Reading a minibinder interface, edit by edit

The target is carboxymuconolactone decarboxylase, or possibly one domain of it: MSLDMSTRTARAVALLKESPETLDGFLKLSQIFESTTLDPHSRETVVLTVAERNQCHLCVDMHEAKMAALGPAPDAERLAAVRLFTLRVLASAGAVSDEELAAFEAAGHTRRNALEVVLGIGAYTLSTFANRLTRAA

The starting design is a minibinder of 74 residues: QSLVGQIVDLFVAIVAKMERRAANPGDAGLVAALSAQLRRDLDELERLNRQAGIKSLRSMFELHIKYFRREIAQ

Backbone model:
Amino acid sequence: MSLDMSTRTARAVALLKESPETLDGFLKLSQIFESTTLDPHSRETVVLTVAERNQCHLCVDMHEAKMAALGPAPDAERLAAVRLFTLRVLASAGAVSDEELAAFEAAGHTRRNALEVVLGIGAYTLSTFANRLTRAA
Amino acid sequence: QSLVGQIVDLFVAIVAKMERRAANPGDAGLVAALSAQLRRDLDELERLNRQAGIKSLRSMFELHIKYFRREIAQ
Repeated sequence: MSLDMSTRTARAVALLKESPETLDGFLKLSQIFESTTLDPHSRETVVLTVAERNQCHLCVDMHEAKMAALGPAPDAERLAAVRLFTLRVLASAGAVSDEELAAFEAAGHTRRNALEVVLGIGAYTLSTFANRLTRAA
Repeated sequence: QSLVGQIVDLFVAIVAKMERRAANPGDAGLVAALSAQLRRDLDELERLNRQAGIKSLRSMFELHIKYFRREIAQ
């Protein structure tokens, strides 16, 4: 965490207030995602994967800090499976293969968790696109 | 003004004070005064943040609050 990150965050939230509907939409989706059955490390892995893919540097910096604050992950293989599955959903527009879904489940995740990954992708595509847009302006 | 709006406005004000404090390291009186104000502002931000009940928002601002408290304690 740095003062530069805090300055960039202040700009992003101030600009998001220009559309109360957009800010409200993100906060609702984010709260629903935080209430899913994905564990906290898996949730941050989804968000980091989306942020990296969408090249939102502020989002990556912030969520790396959140991941670090969670402490060590108990199962690195499980998180690697979440990252891979998230990338496959993004690349295929949701059309992951049966083998990919089975591998995700074999790593200790549920079919419910697969749908929750989709929820996280939606929520954090909204925020990463908005943050990149406000930087362009 | 909504609770989220109050949180955002206070956060923006805190960042501005942090920037001003960082820009004037040789002015011991100003640094001390800003640090005292920031301590009170951070207590209020933390209080509002807990009341908002939005986990994602709370988690984000908690990381910033922790960072700011460490910075002004130096």

The site is a largely helical surface near the target's N-terminus. The binder's first helix lays Val4, Val8, Phe11, Val12 and Val15 along target residues from Ser6 to Leu27, while its Asp9 forms a salt bridge with target Lys17 and its Glu19 hydrogen bonds to target Thr7. The binder's third helix reaches from target Ser30 and Met62 to the start of the target chain, and its second helix makes no steady contact.

All structures and outcomes here come from a predictive model, not from measurement, and real binding may differ. Each step edits the binder and is compared with the current lead, initially the starting design.

The first step is Ile7→Thr, and the design ranks better. Neither side chain at this first-helix position has a steady target contact. Elsewhere, binder Ser59 gains a hydrogen bond to target Lys66, and binder His64 comes against target Met62. The benefit is presumably indirect, perhaps a shift in how the helices sit. Thr7 is carried forward.

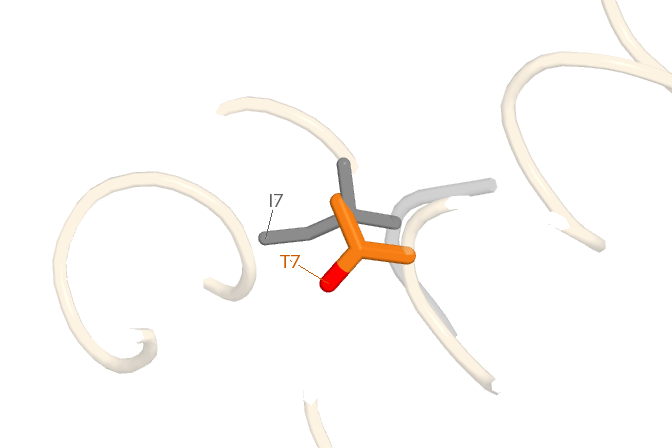
Ile7→Thr, with no target residue near enough to draw; close-ups show the old side chain in gray, the new in orange and target residues in blue. In every panel, a dashed line is a polar contact in that particular model; the discussion ignores those that don't recur across predictions.

Next come Leu63→Ile and Phe68→Tyr in the third helix, and predicted affinity decreases sharply. Leu63 touches target Met1, Ala65 and Lys66, whereas isoleucine keeps only Met1. Tyr68 adds a hydrogen bond to target Ser6, but the first helix loses contacts with target Leu3, Ser6 and Ala10. Either edit could be responsible, and the new hydrogen bond does not rescue the pair.

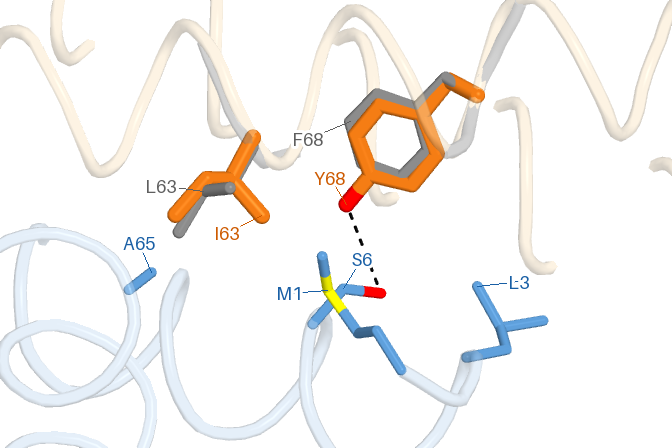
Leu63→Ile and Phe68→Tyr by target Met1, Leu3, Ser6 and Ala65, with the old binder superposed on the new pose.

With Val8→Lys and Ser59→Leu, the design is far less likely to bind, by the model. Val8 rests against target Val13 and Lys17, and Ser59 hydrogen bonds to target Lys66, but the variant cannot be placed reliably. A lysine beside target Lys17 could be repelled, and a leucine side chain cannot hydrogen bond, so both edits are suspect.

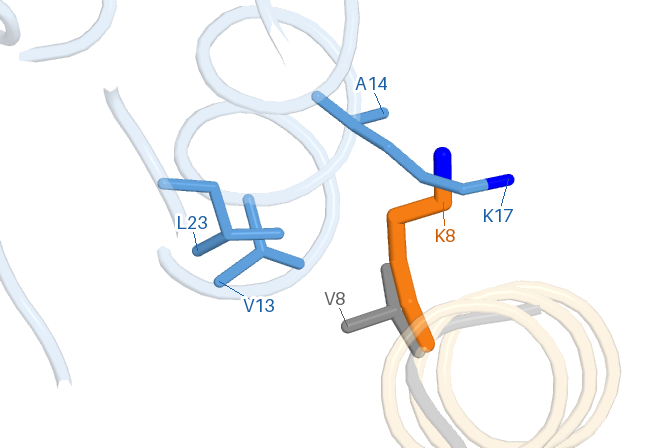
Val8→Lys near target Val13, Ala14, Lys17 and Leu23, with the variant superposed on the earlier pose.

Val8→Ile together with Ala33→Arg improves the modelled interface. Ile8 keeps valine's contacts with target Val13 and Lys17, and its extra carbon brings target Leu23 within reach. Position 33, in the second helix, has no steady contact before or after. Fuller hydrophobic packing is the likelier explanation, though it is not isolated. Both edits join the current lead.

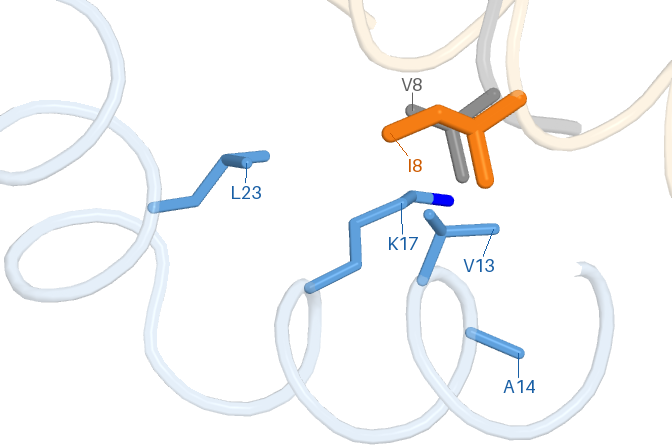
Val8→Ile among target Val13, Ala14, Lys17 and Leu23.

The following step pairs Ile8→Leu with Asp9→Trp and ranks far worse. Leu8 still meets target Val13 and Leu23 but loses Lys17. Trp9 only grazes that lysine, so the salt bridge made by Asp9 disappears. Both edits loosen the hold on the same target residue, which may explain the size of the drop.

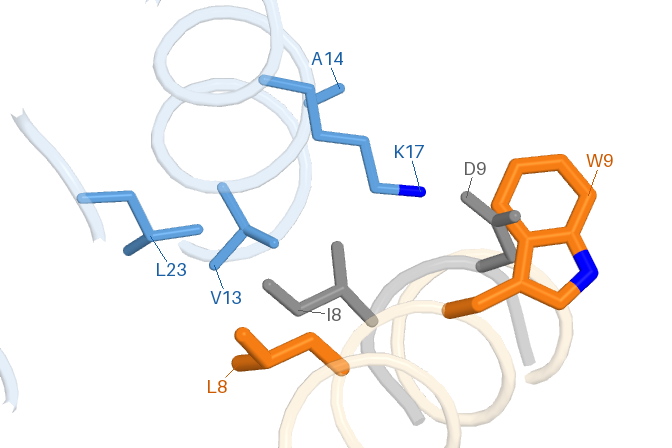
Ile8→Leu and Asp9→Trp beside target Val13, Ala14, Lys17 and Leu23.

Gly5→Asn and Leu63→Glu are predicted to destabilize the complex greatly. Asn5 lies against target Lys17, which glycine hardly reaches. Glu63, however, gives up target Ala65 and Lys66 and only brushes Met1, and the contacts from binder Ser59 to target Lys66 and binder His64 to target Met62 go too. A carboxylate probably suits this mostly nonpolar spot poorly, although Asn5 may contribute.

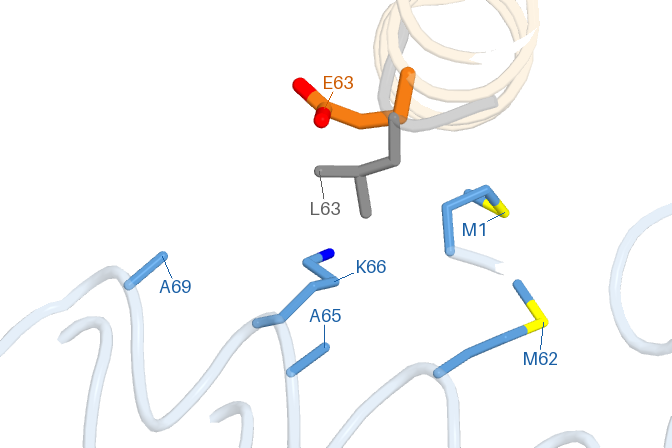
Leu63→Glu near target Met1, Met62, Ala65, Lys66 and Ala69.

Lys66→Asp, in the binder's third helix, leaves the ranking about the same. This residue, distinct from the target's own Lys66, makes no steady contact with either charge. The current lead stays as it is.

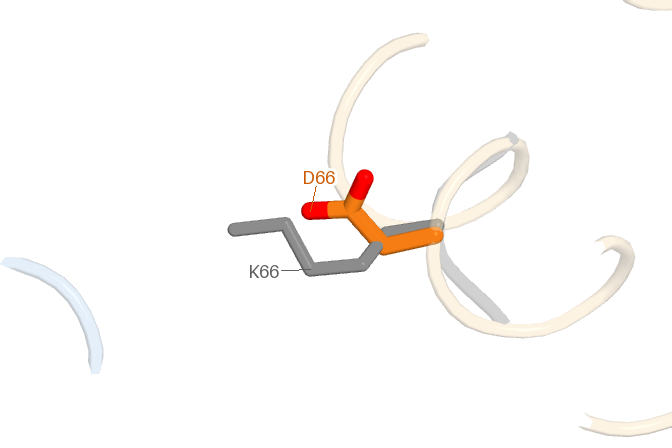
Binder Lys66→Asp, with no target residue close enough to show.

When the edit is Asp9→Glu, predicted affinity decreases. Both acids form the salt bridge with target Lys17, so the contacts do not explain the loss. Glutamate's longer, more flexible side chain may cost more to hold in place.

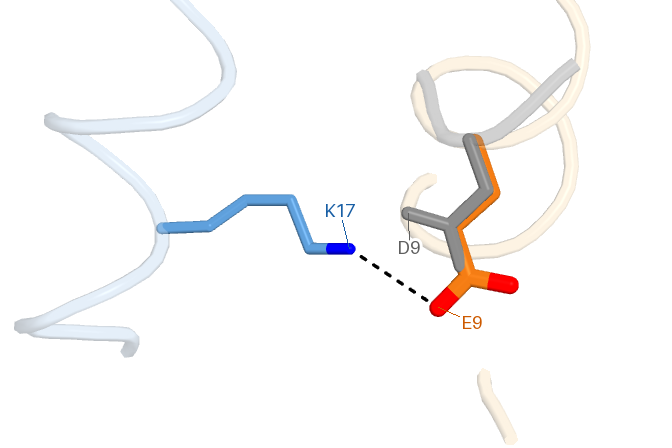
Asp9→Glu beside target Lys17.

Val15→Ala with Ile54→Val makes little difference to the modelled interface. Val15 sits against target Ser6, Thr7 and Ala10, which alanine scarcely reaches, and binder Glu19 loses its hydrogen bond to Thr7. Val54, in the loop before the third helix, keeps isoleucine's contact with target Leu27. These losses seem tolerable, at least in combination, but the edits are not kept.

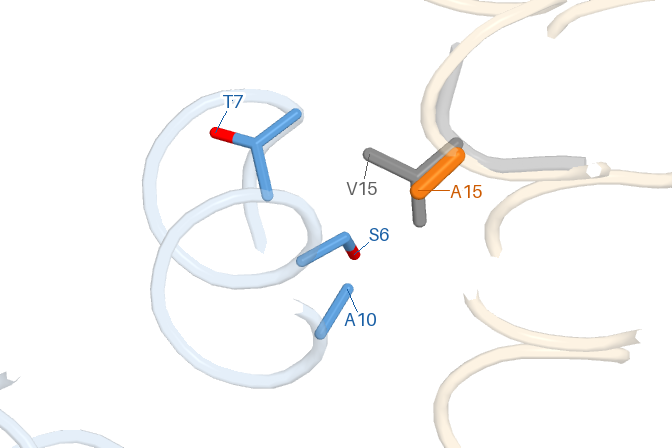
Val15→Ala opposite target Ser6, Thr7 and Ala10.

Asp9→Glu returns alongside Ser56→Thr, and the design ranks worse. The salt bridge to target Lys17 persists. In the third helix, Ser56 hydrogen bonds to target Ser30 and touches Glu34, while threonine merely rests against Ser30. Binder Ile8 also loses target Leu23. Since Glu9 alone gives a comparable decline, the threonine cannot be clearly blamed.

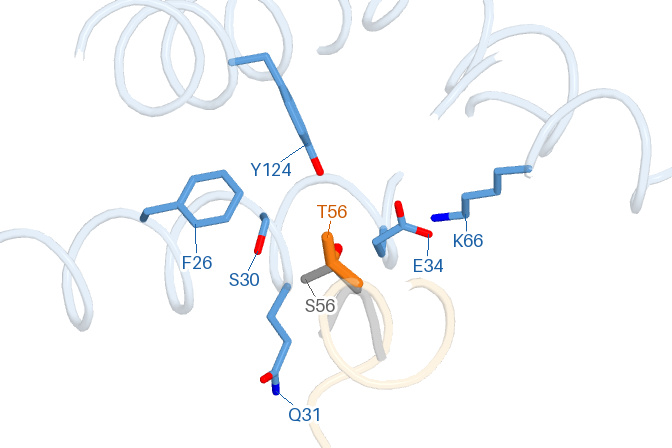
Ser56→Thr near target Phe26, Ser30, Gln31, Glu34, Lys66 and Tyr124.

After Ala23→Arg, the design is about as likely to bind as before, by the model. Neither residue, late in the first helix, steadily contacts the target, so the added charge has no evident partner there.

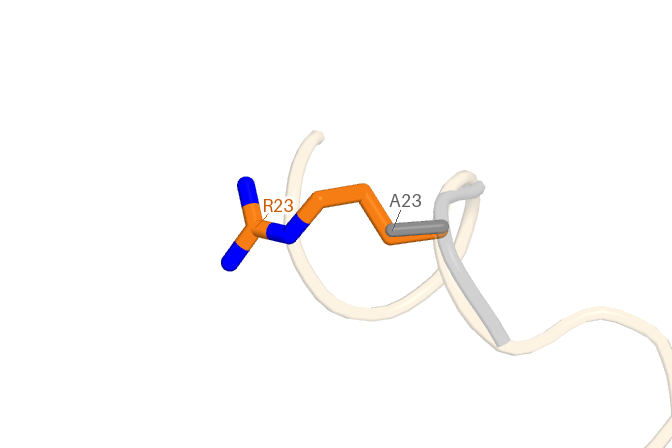
Ala23→Arg, with no target residue within drawing distance.

Ala28→Asp likewise leaves predicted affinity essentially unchanged. This second-helix position stays off the interface with either side chain. Neither this edit nor the last is carried forward.

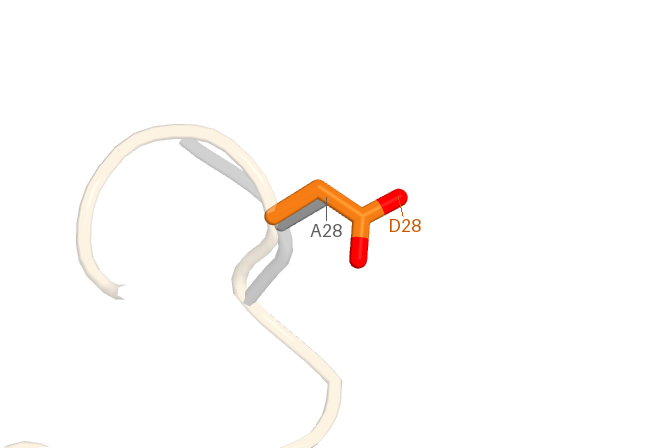
Ala28→Asp, with no target residue nearby to draw.

With Val4→Lys and Ser59→Tyr, the modelled interface deteriorates badly. Lys4 lies against target Leu27, which valine only skims in the current lead, but this brings a charge to a hydrophobic residue. Tyr59 leans on target Lys66 without serine's hydrogen bond. Binder Leu63 loses that lysine, and binder His64 loses target Met62. The ring may crowd its neighbors, but the two edits cannot be separated.

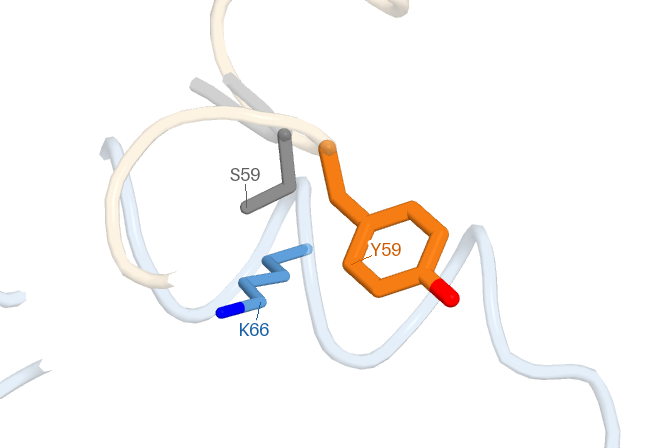
Ser59→Tyr against target Lys66.

Asp9→Glu combined with Ser56→Asp ranks far worse. Glu9 again keeps its salt bridge. Asp56 hydrogen bonds to target Ser30 and Tyr124 and pairs with target Lys66, but it also sits close to the negative charges of target Glu34 and Glu44. The drop exceeds that of Glu9 alone, suggesting that repulsion outweighs the new polar contacts.

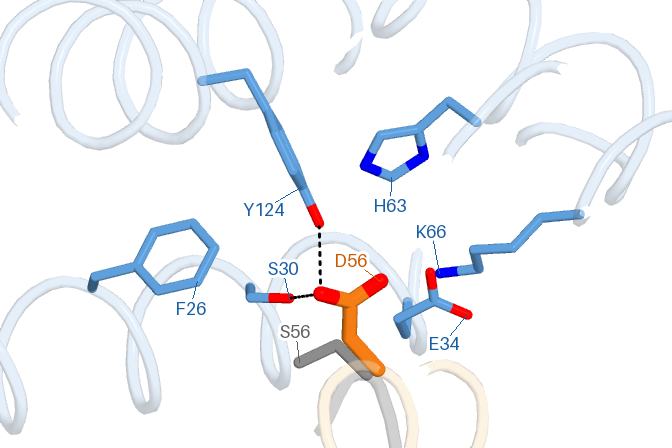
Ser56→Asp among target Phe26, Ser30, Glu34, His63, Lys66 and Tyr124.

Ser59→Pro is predicted to destabilize the complex severely. The hydrogen bond to target Lys66 gives way to a faint touch, and binder Ile54 loses target Leu27. Proline lacks both a hydroxyl and a backbone amide hydrogen, so it probably distorts the third helix as well as removing a polar contact.

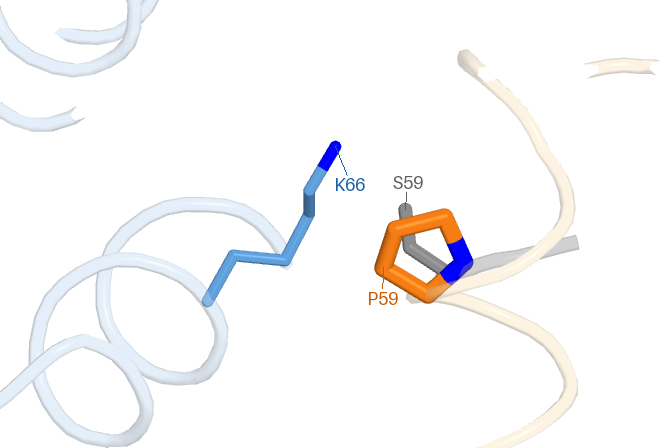
Ser59→Pro next to target Lys66.

Leu63→Ala makes the design less likely to bind, by the model. Alanine falls short of target Ala65 and Lys66 and hardly meets Met1. As with glutamate here, binder Ser59 loses its bond to target Lys66 and binder His64 loses target Met62. This single edit suggests that leucine both fills space and steadies the neighboring contacts.

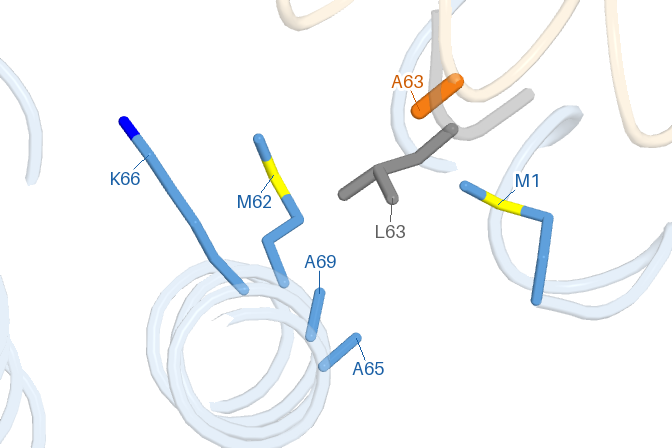
Leu63→Ala near target Met1, Met62, Ala65, Lys66 and Ala69.

Asn49→Leu is tried with Lys66→Asp, and predicted affinity increases greatly. Neither binder position has a steady target contact before or after, yet the interface rearranges. Binder Val4 gains target Leu23, and binder Ser56 settles against target Leu27, hydrogen bonding to its backbone instead of to Ser30. Binder Ile54 loses Leu27, and Ser59 loses a hydrogen bond to target Lys66.

Because Asp66 alone changes little, the gain points to Leu49 or to the combination. Leucine favors helices more than asparagine does and may firm up the second helix, though the contacts do not establish this. Both edits enter the current lead.

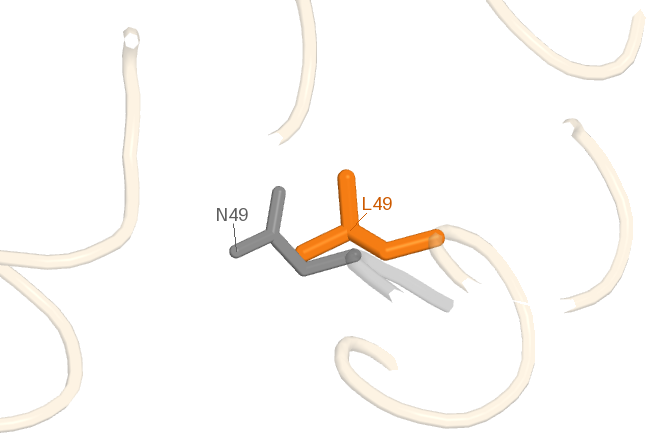
Asn49→Leu, with no target residue close enough to appear.

Ser59→Arg ranks about level with the current lead. In this arrangement Ser59 hydrogen bonds to target Glu34, and its backbone bonds to target Lys66. Arginine keeps the backbone bond and makes a salt bridge with Glu34. One polar contact apparently substitutes for another, and serine stays.

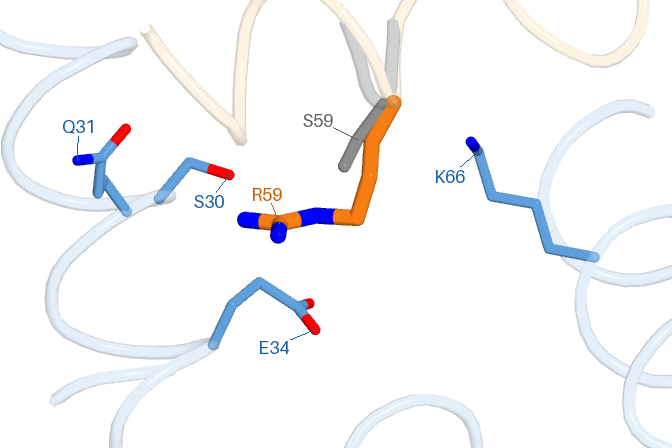
Ser59→Arg near target Ser30, Gln31, Glu34 and Lys66.

The best design overall carries Ile7→Thr, Val8→Ile, Ala33→Arg, Asn49→Leu and Lys66→Asp, and it ranks far better than the start, with a confidently predicted interface: QSLVGQTIDLFVAIVAKMERRAANPGDAGLVARLSAQLRRDLDELERLLRQAGIKSLRSMFELHIDYFRREIAQ

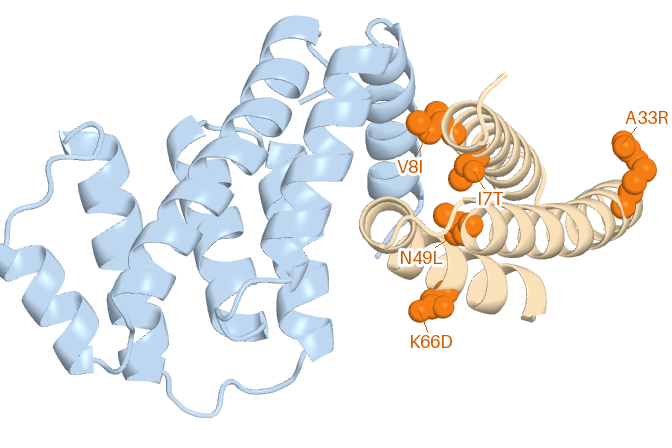
The final complex, with the target pale blue, the binder pale orange and side chains that differ from the start as orange spheres.

Against this target, the predictions favor a mostly hydrophobic face on the binder's first helix. Ile8 spans target Val13, Lys17 and Leu23, and the short acid Asp9 pairs with Lys17. Val4, Phe11 and Val12 complete the face, while Val15 and the hydrogen bond from Glu19 appear less essential.

On the third helix, the predictions favor leucine at 63 against target Met1, Ala65 and Lys66, a small neutral polar residue at 56, and a hydrogen-bonding serine or arginine at 59 near target Glu34. Binder Leu57, Met60, His64 and Tyr67 also carry the modelled interface, but no step tests them. Away from the target, Thr7 and Leu49 with Asp66 are favored, apparently for indirect reasons.

The predictions argue against glutamate at 9, proline at 59, alanine at 63 and probably an acid at 56. Paired edits also cast doubt on lysine at 4 or 8, tryptophan at 9, leucine or tyrosine at 59, and isoleucine or glutamate at 63. Adding or reversing a single charge away from the interface brings no predicted gain in the cases tried alone.